# Side-chain requirements of a minibinder against an Xcc1710-like domain

## The site

A binder for this site has to cover a hydrophobic patch while accommodating charges of both signs around it. The target, an Xcc1710-like domain-containing protein from Gammaproteobacteria, presents valine, leucine and methionine side chains alongside glutamates and arginines.

Target sequence: MELIQERPDFDYVLRGADGQRVLVNDQTLTASCIVSPQRLVTAWPVSALAMLTEDTLAPLFDLKPDVILLGTGERQSFPPASVMAAVLGRGIGLEPMTNAACARTYNVLAGEGRKVVAAFVLPG

Starting 64-residue minibinder: QKRIEFEIKLKSGKVFELNLPIDKHYDPALLLHRFFAQNGADDISDEEFREAVKKFREIARELQ

Predicted complex (target, then binder):
């Protein structure tokens, strides 16, 4: 018996996100997480934008992205200026957006083979 | 700088007329995301967004 399975071009598909959860493939995540085409980080200890530092950004940098999409919840917010400097200083693009926009934009970029990382900050 | 003009009609009935630059260094998905965020397109579906990006890329390819 041949099982034909629809295969996306990448392993982790974002099925939706809001201010409280992120849906990745068949999983519902309620803690902050980092999603890339080939890796999922489920326990990112960042529950508010103010907790972003160069140290808490390290998991994002380890994935070697060209662009980071930063899901800031139900409304777009700006991360601390030190975060902007750290990301831009590494030649990485940074785009803050709502969690819903982050999920849909990530799927497009990942589907085009881009080195995209979606980072979702959830309140805990 | 070359620019792309096209119209997007959402299922909601909202209509957007886009006039956006073609730039090899700008990602069409990010450009369109910014446009929709700035123009109150919070009801755009994932499918509509994906199709808008696809249309932008197709038109850009034909102009180059």
């Amino acid at each position: 018996m041949e099982l034909i399975q629809e295969r996306p071009d990448f392993d982790y598909v974002l099925r939706g996100a809001d201010g409280q959860r992120v849906l990745v493939n068949d999983q519902t995540l309620t803690a902050s997480c980092i999603v890339s085409p080939q890796r999922l980080v489920t326990a990112w200890p960042v529950s508010a934008l103010a907790m972003l530092t160069e140290d808490t950004l390290a998991p994002l940098f380890d994935l070697k992205p060209d662009v980071i999409l930063l899901g800031t919840g139900e409304r777009q917010s700006f991360p601390p200026a030190s975060v902007m400097a750290a990301v831009l200083g590494r030649g990485i693009g940074l785009e803050p957006m709502t969690n819903a926009a982050c999920a849909r934009t990530y799927n497009v970029l990942a589907g085009e083979g881009r080195k995209v990382v979606a980072a979702f900050v959830l309140p805990g | 700088q070359k620019r792309i003009e096209f119209e997007i009609k959402l299922k909601s009935g909202k209509v957007f007329e886009l006039n956006l630059p073609i730039d090899k260094h700008y990602d069409p998905a990010l450009l369109l995301h910014r446009f929709f965020a700035q123009n109150g397109a919070d009801d755009i579906s994932d499918e509509e967004f994906r199709e808008a990006v696809k249309k932008f890329r197709e038109i850009a390819r034909e102009l180059q």

The site includes the target's helical Arg104, Thr105, Val108, Leu109 and Glu112, its strand residues Glu95 and Met97, and its loop residue Arg114. All structures and binding outcomes here are computational predictions, untested by experiment. Each round makes one or more replacements in the baseline, the best design up to that point.

## The loop before helix 1 and the binder's two helices

In round 1, introducing D27P is predicted to improve binding. Binder Asp27, in the loop before helix 1, forms a salt bridge with target Arg114 but lies near the like-charged Glu112. Proline instead rests against target Leu109 and Arg114, and binder Leu30 gains contact with target Glu95. Nonpolar contact and relief of repulsion plausibly outweigh the lost salt bridge. D27P enters the baseline.

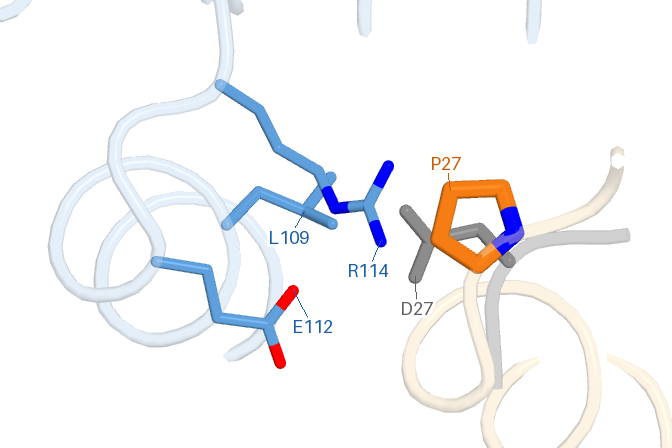
D27P beside target Leu109, Glu112 and Arg114, with the old side chain gray, the new one orange and target residues blue. Each close-up shows one of several predicted models, with close polar atoms joined by dashes; the description keeps to bonds found in a majority of the models.

Round 2 tests E62A, and the computed verdict is neutral. Neither side chain at this helix 2 position makes a lasting contact with the target. The baseline keeps Glu62.

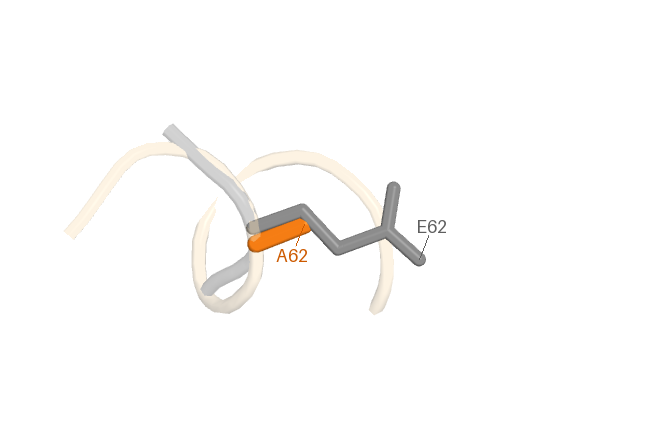
E62A, with no target residue close enough to be drawn.

With Y26A, A29V, A41G and D42S in round 3, the binder is expected to bind far less readily. Ala26 lacks the hydrogen bond from binder Tyr26 to target Glu95. Val29, in helix 1, adds target Thr105 to its contacts with Val108 and Leu109, while binder Phe49 and Val53 lose Val108. In the binder's next loop, Gly41 gives up a glancing contact with target Arg104 and Ser42 retains one. The larger Val29 may displace helix 2, but no replacement is isolated, and none is kept.

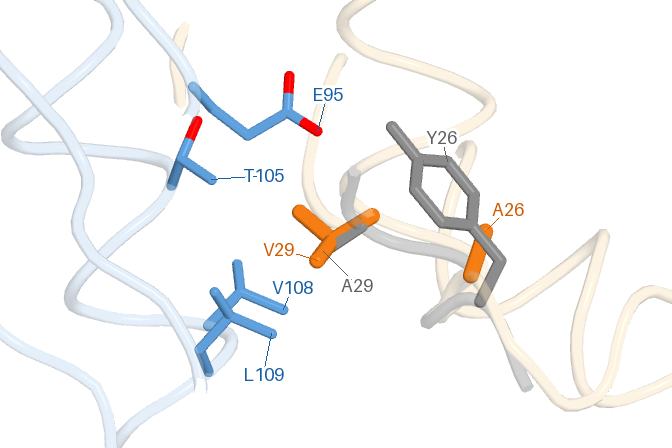
A29V and Y26A with target Glu95, Thr105, Val108 and Leu109.

In round 4, the variant carrying H33L, R34K, F49D and R57N shows sharply reduced predicted engagement. In the baseline, binder His33 lies against target Met97, Phe49 covers target Arg104 and Val108, and Arg34 and Arg57 pair with target Glu95 and Glu112, respectively. The variant cannot be placed reliably, so its contacts are unknown. A carboxylate facing Val108 is one possible liability. The baseline stands.

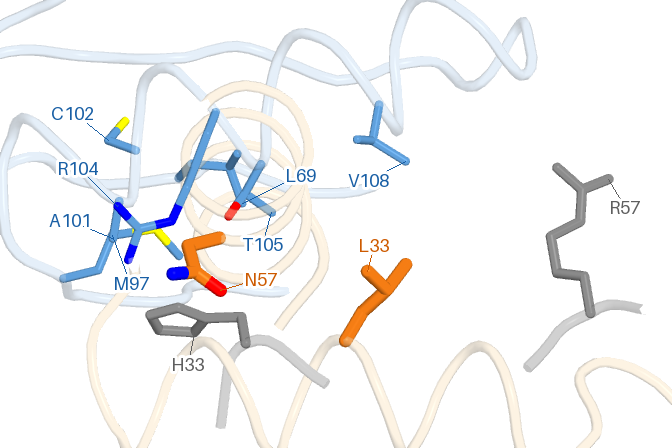
H33L and R57N, laid onto the baseline pose, with target Leu69, Met97, Ala101, Arg104, Thr105 and Val108.

In round 5, L30V probably leaves the modelled binder holding less tightly. Binder Leu30, in helix 1, spans target Glu95 and Leu109, whereas valine keeps only Glu95 and seems too short to reach the hydrophobic patch. Binder Arg57 also comes near the like-charged target Arg114. Leu30 stays.

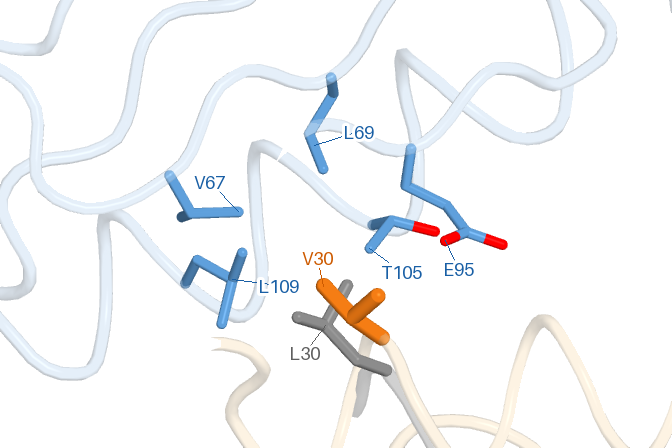
L30V with target Val67, Leu69, Glu95, Thr105 and Leu109.

## The start of helix 2 and the hydrophobic patch

If E48D is introduced, as in round 6, predicted binding stays about the same. Neither acid at this helix 2 position holds a target contact. Nearby, binder Asp42 gains a backbone hydrogen bond to target Arg104 while binder Asp46 stops resting against it. The replacement is not kept.

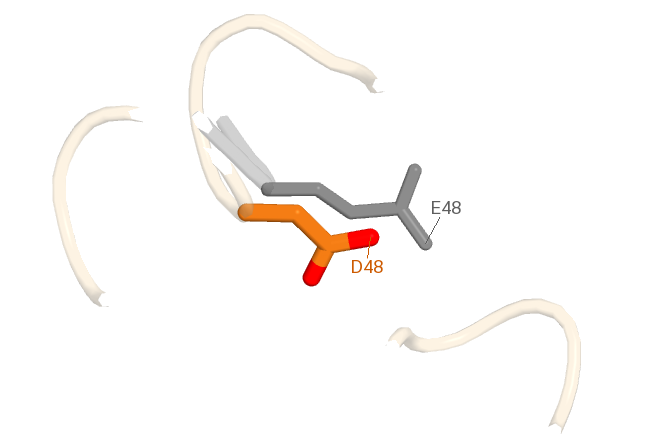
E48D, with no target residue near enough to show.

Round 7 tests D46S, and the computed verdict is a gain. Binder Asp46, early in helix 2, lies against target Arg104, which serine only grazes. The contacts do not explain why removing an acid beside an arginine helps. Ser46 joins the baseline.

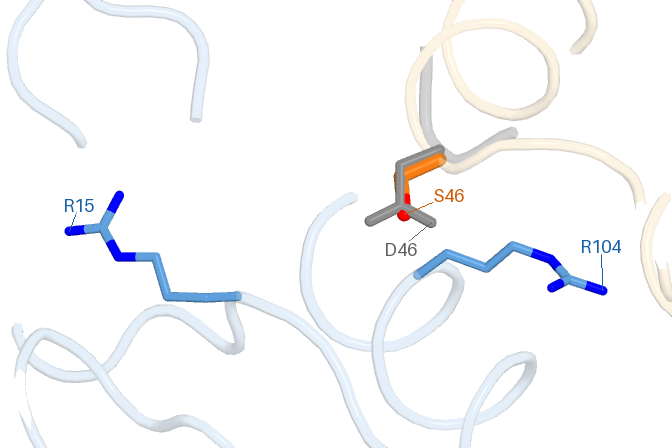
D46S with target Arg15 and Arg104.

Given A29V, L30I, F49M and V53A in round 8, the binder is expected to bind much less readily. Val29 again adds target Thr105, but Ile30 and Met49 merely brush surfaces that leucine and phenylalanine cover, and Ala53 leaves target Val108 for a faint contact with Glu112. Binder Tyr26 loses its hydrogen bond, and Arg57 its packing against target Glu112. Binder Ser46 gains contact with target Arg104 and a hydrogen bond to Asn107. Looser hydrophobic packing is a likely cause, although individual effects cannot be separated. All four replacements are dropped.

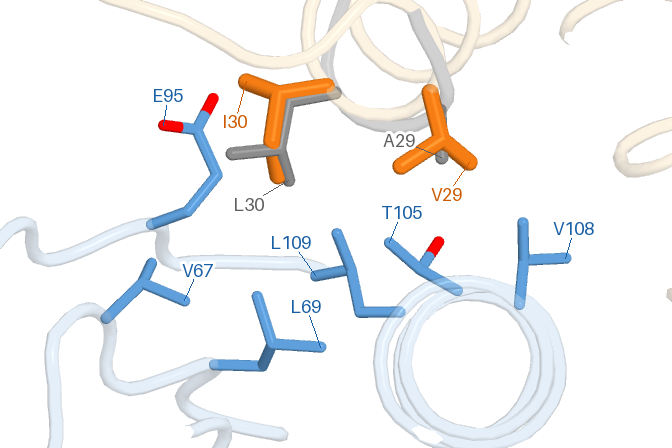
L30I and A29V with target Val67, Leu69, Glu95, Thr105, Val108 and Leu109.

In round 9, the variant carrying I8F, D23L, Q38A and S46A shows stronger predicted engagement. Binder positions 8 (strand 1), 23 (a loop) and 38 (helix 1) have no persistent target contact before or after, and Ala46 grazes target Arg104 as serine does. The benefit may come through the binder's own fold, since alanine favors helices, but the contacts neither explain it nor single out a replacement. All four are carried forward.

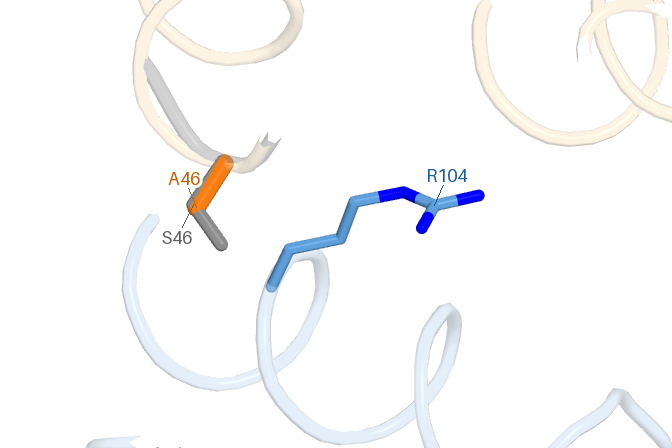
S46A with target Arg104.

## The contact with target Met97 and the binder's second strand

In round 10, H33Q probably leaves the modelled binder holding about as tightly. Glutamine at this helix 1 position preserves histidine's contact with target Met97 and adds a hydrogen bond to Arg104, while binder Val53 loses target Val108. These changes may offset each other. His33 remains.

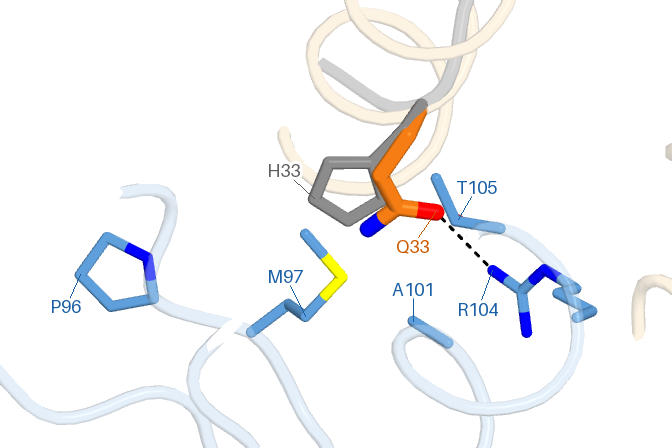
H33Q with target Pro96, Met97, Ala101, Arg104 and Thr105.

When L18I is introduced in round 11, predicted binding hardly changes. Neither isomer at this strand 2 position engages the target, and the baseline keeps Leu18.

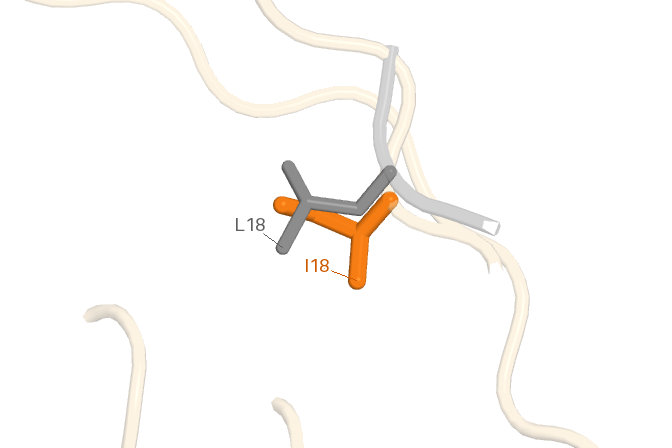
L18I, with no target residue within drawing range.

Round 12 tests H33W, and the computed verdict is a large loss. Tryptophan retains target Met97 and also reaches Pro96, so added contact does not ensure a better interface. The bulky indole may fit poorly where histidine and glutamine are accommodated. It is not kept.

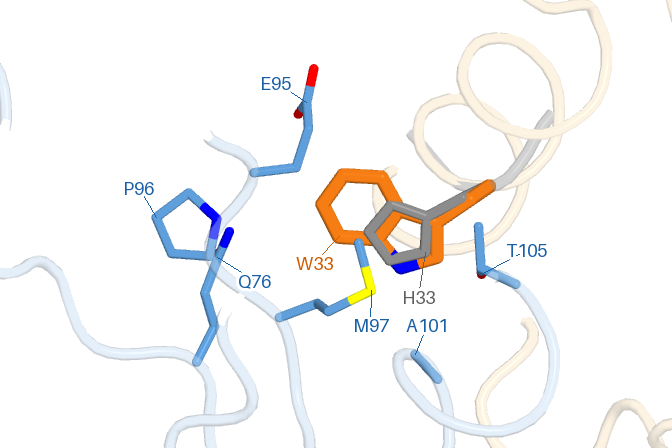
H33W with target Gln76, Glu95, Pro96, Met97, Ala101 and Thr105.

With K14R, P28A, H33Q and R57K in round 13, the binder is expected to bind much as before. Position 14, in strand 2, stays out of contact, and Ala28, in helix 1, loses proline's light touch on target Arg114. Gln33 again meets target Met97 and hydrogen-bonds to Arg104, with binder Val53 leaving Val108. Lys57 preserves the salt bridge to target Glu112. The baseline is unchanged.

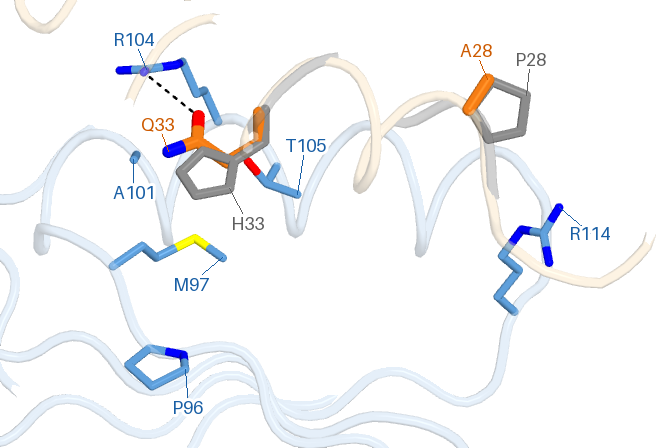
H33Q and P28A with target Pro96, Met97, Ala101, Arg104, Thr105 and Arg114.

## The edges of the hydrophobic patch

In round 14, the R57K variant's predicted engagement remains steady. Binder Arg57, in helix 2, both lies against target Glu112 and pairs with its charge. Lysine keeps only the salt bridge, suggesting that the extra packing is dispensable. Arg57 stays.

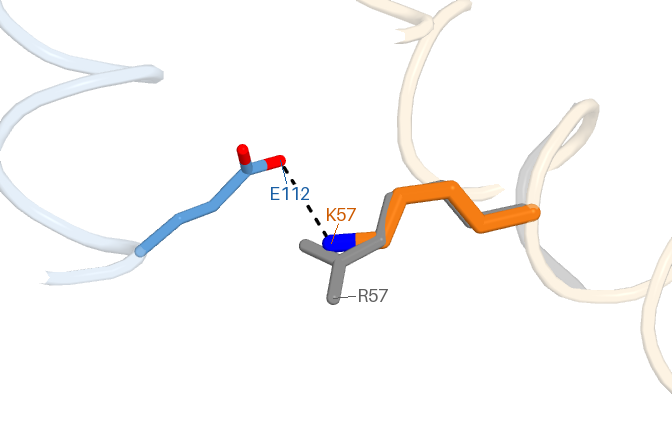
R57K with target Glu112.

In round 15, H33V probably leaves the modelled binder holding less tightly. Valine still contacts target Met97, and binder Ala46 settles against target Arg104, so the contacts offer no clear cause. Taken with glutamine and tryptophan, the result suggests that position 33 suits a medium-sized polar side chain. His33 is retained.

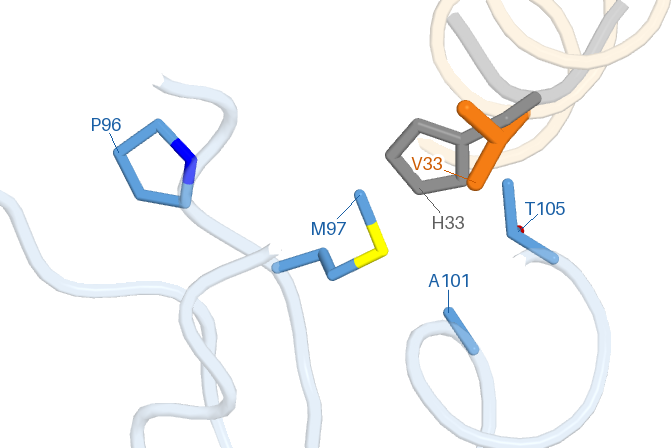
H33V with target Pro96, Met97, Ala101 and Thr105.

If R61K is introduced, as in round 16, predicted binding stays about level. This helix 2 position keeps its charge and has no stable target contact with either residue. The baseline keeps Arg61.

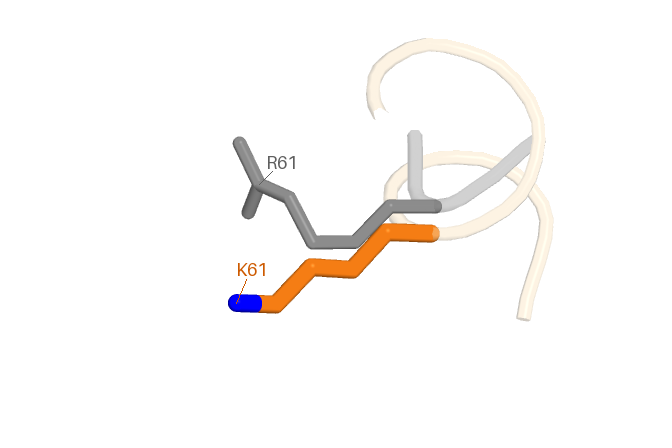
R61K, with no target residue close enough to appear.

Round 17 tests P27I, and the computed verdict is a loss. Isoleucine keeps target Arg114 but loses Leu109. Binder Tyr26 also loses its hydrogen bond to target Glu95, and binder Arg57 approaches the positive target Arg114. Since proline outperforms both aspartate and isoleucine, its ring may hold the loop in a useful shape. Pro27 stays.

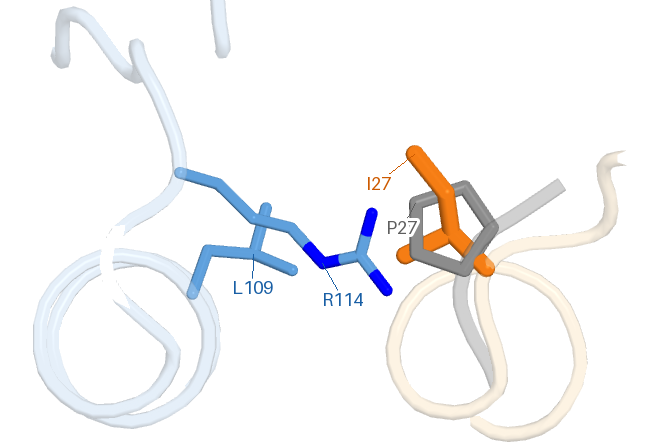
P27I with target Leu109 and Arg114.

## The assembled interface

The best design is the baseline from round 9, which differs from the start by I8F, D23L, D27P, Q38A and D46A. Its interface is modelled with confidence, and it is predicted to bind far better than the starting design.

Final sequence: QKRIEFEFKLKSGKVFELNLPILKHYPPALLLHRFFAANGADDISAEEFREAVKKFREIARELQ

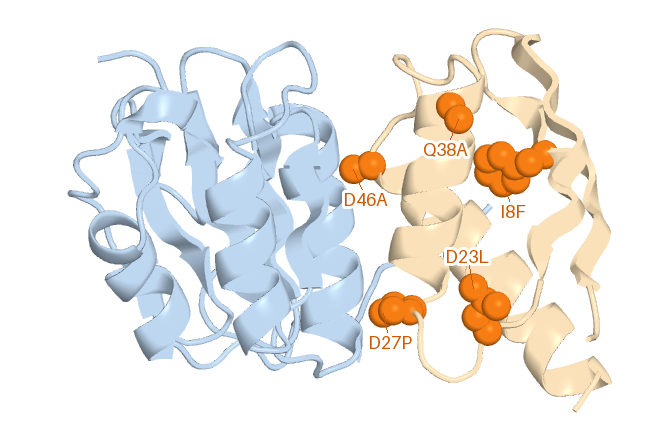
The final complex, with the target pale blue, the binder pale orange and side chains that differ from the start as orange spheres.

The predictions favor a closely fitted nonpolar surface over target Val108 and Leu109, with proline at binder position 27 and leucine at 30. The binder's small Ala29, aromatic Phe49 and Val53 complete that surface, although they are replaced only in combinations, and the Val53 contact can lapse without evident cost. Beside target Met97, position 33 does best with histidine or glutamine. Around the patch, the favored design offers target Glu95 a hydrogen bond from Tyr26 and a salt bridge from Arg34, and meets target Glu112 with a positive residue at 57, where lysine serves as well as arginine. At binder position 46, serine is preferred to aspartate, and alanine is compatible with the best design.

The predictions disfavor aspartate or isoleucine at binder position 27, valine at 30, tryptophan or valine at 33, and the tested combinations that alter several interface residues around the hydrophobic patch at once. Single replacements away from the target, at positions 18, 48, 61 and 62, make little predicted difference.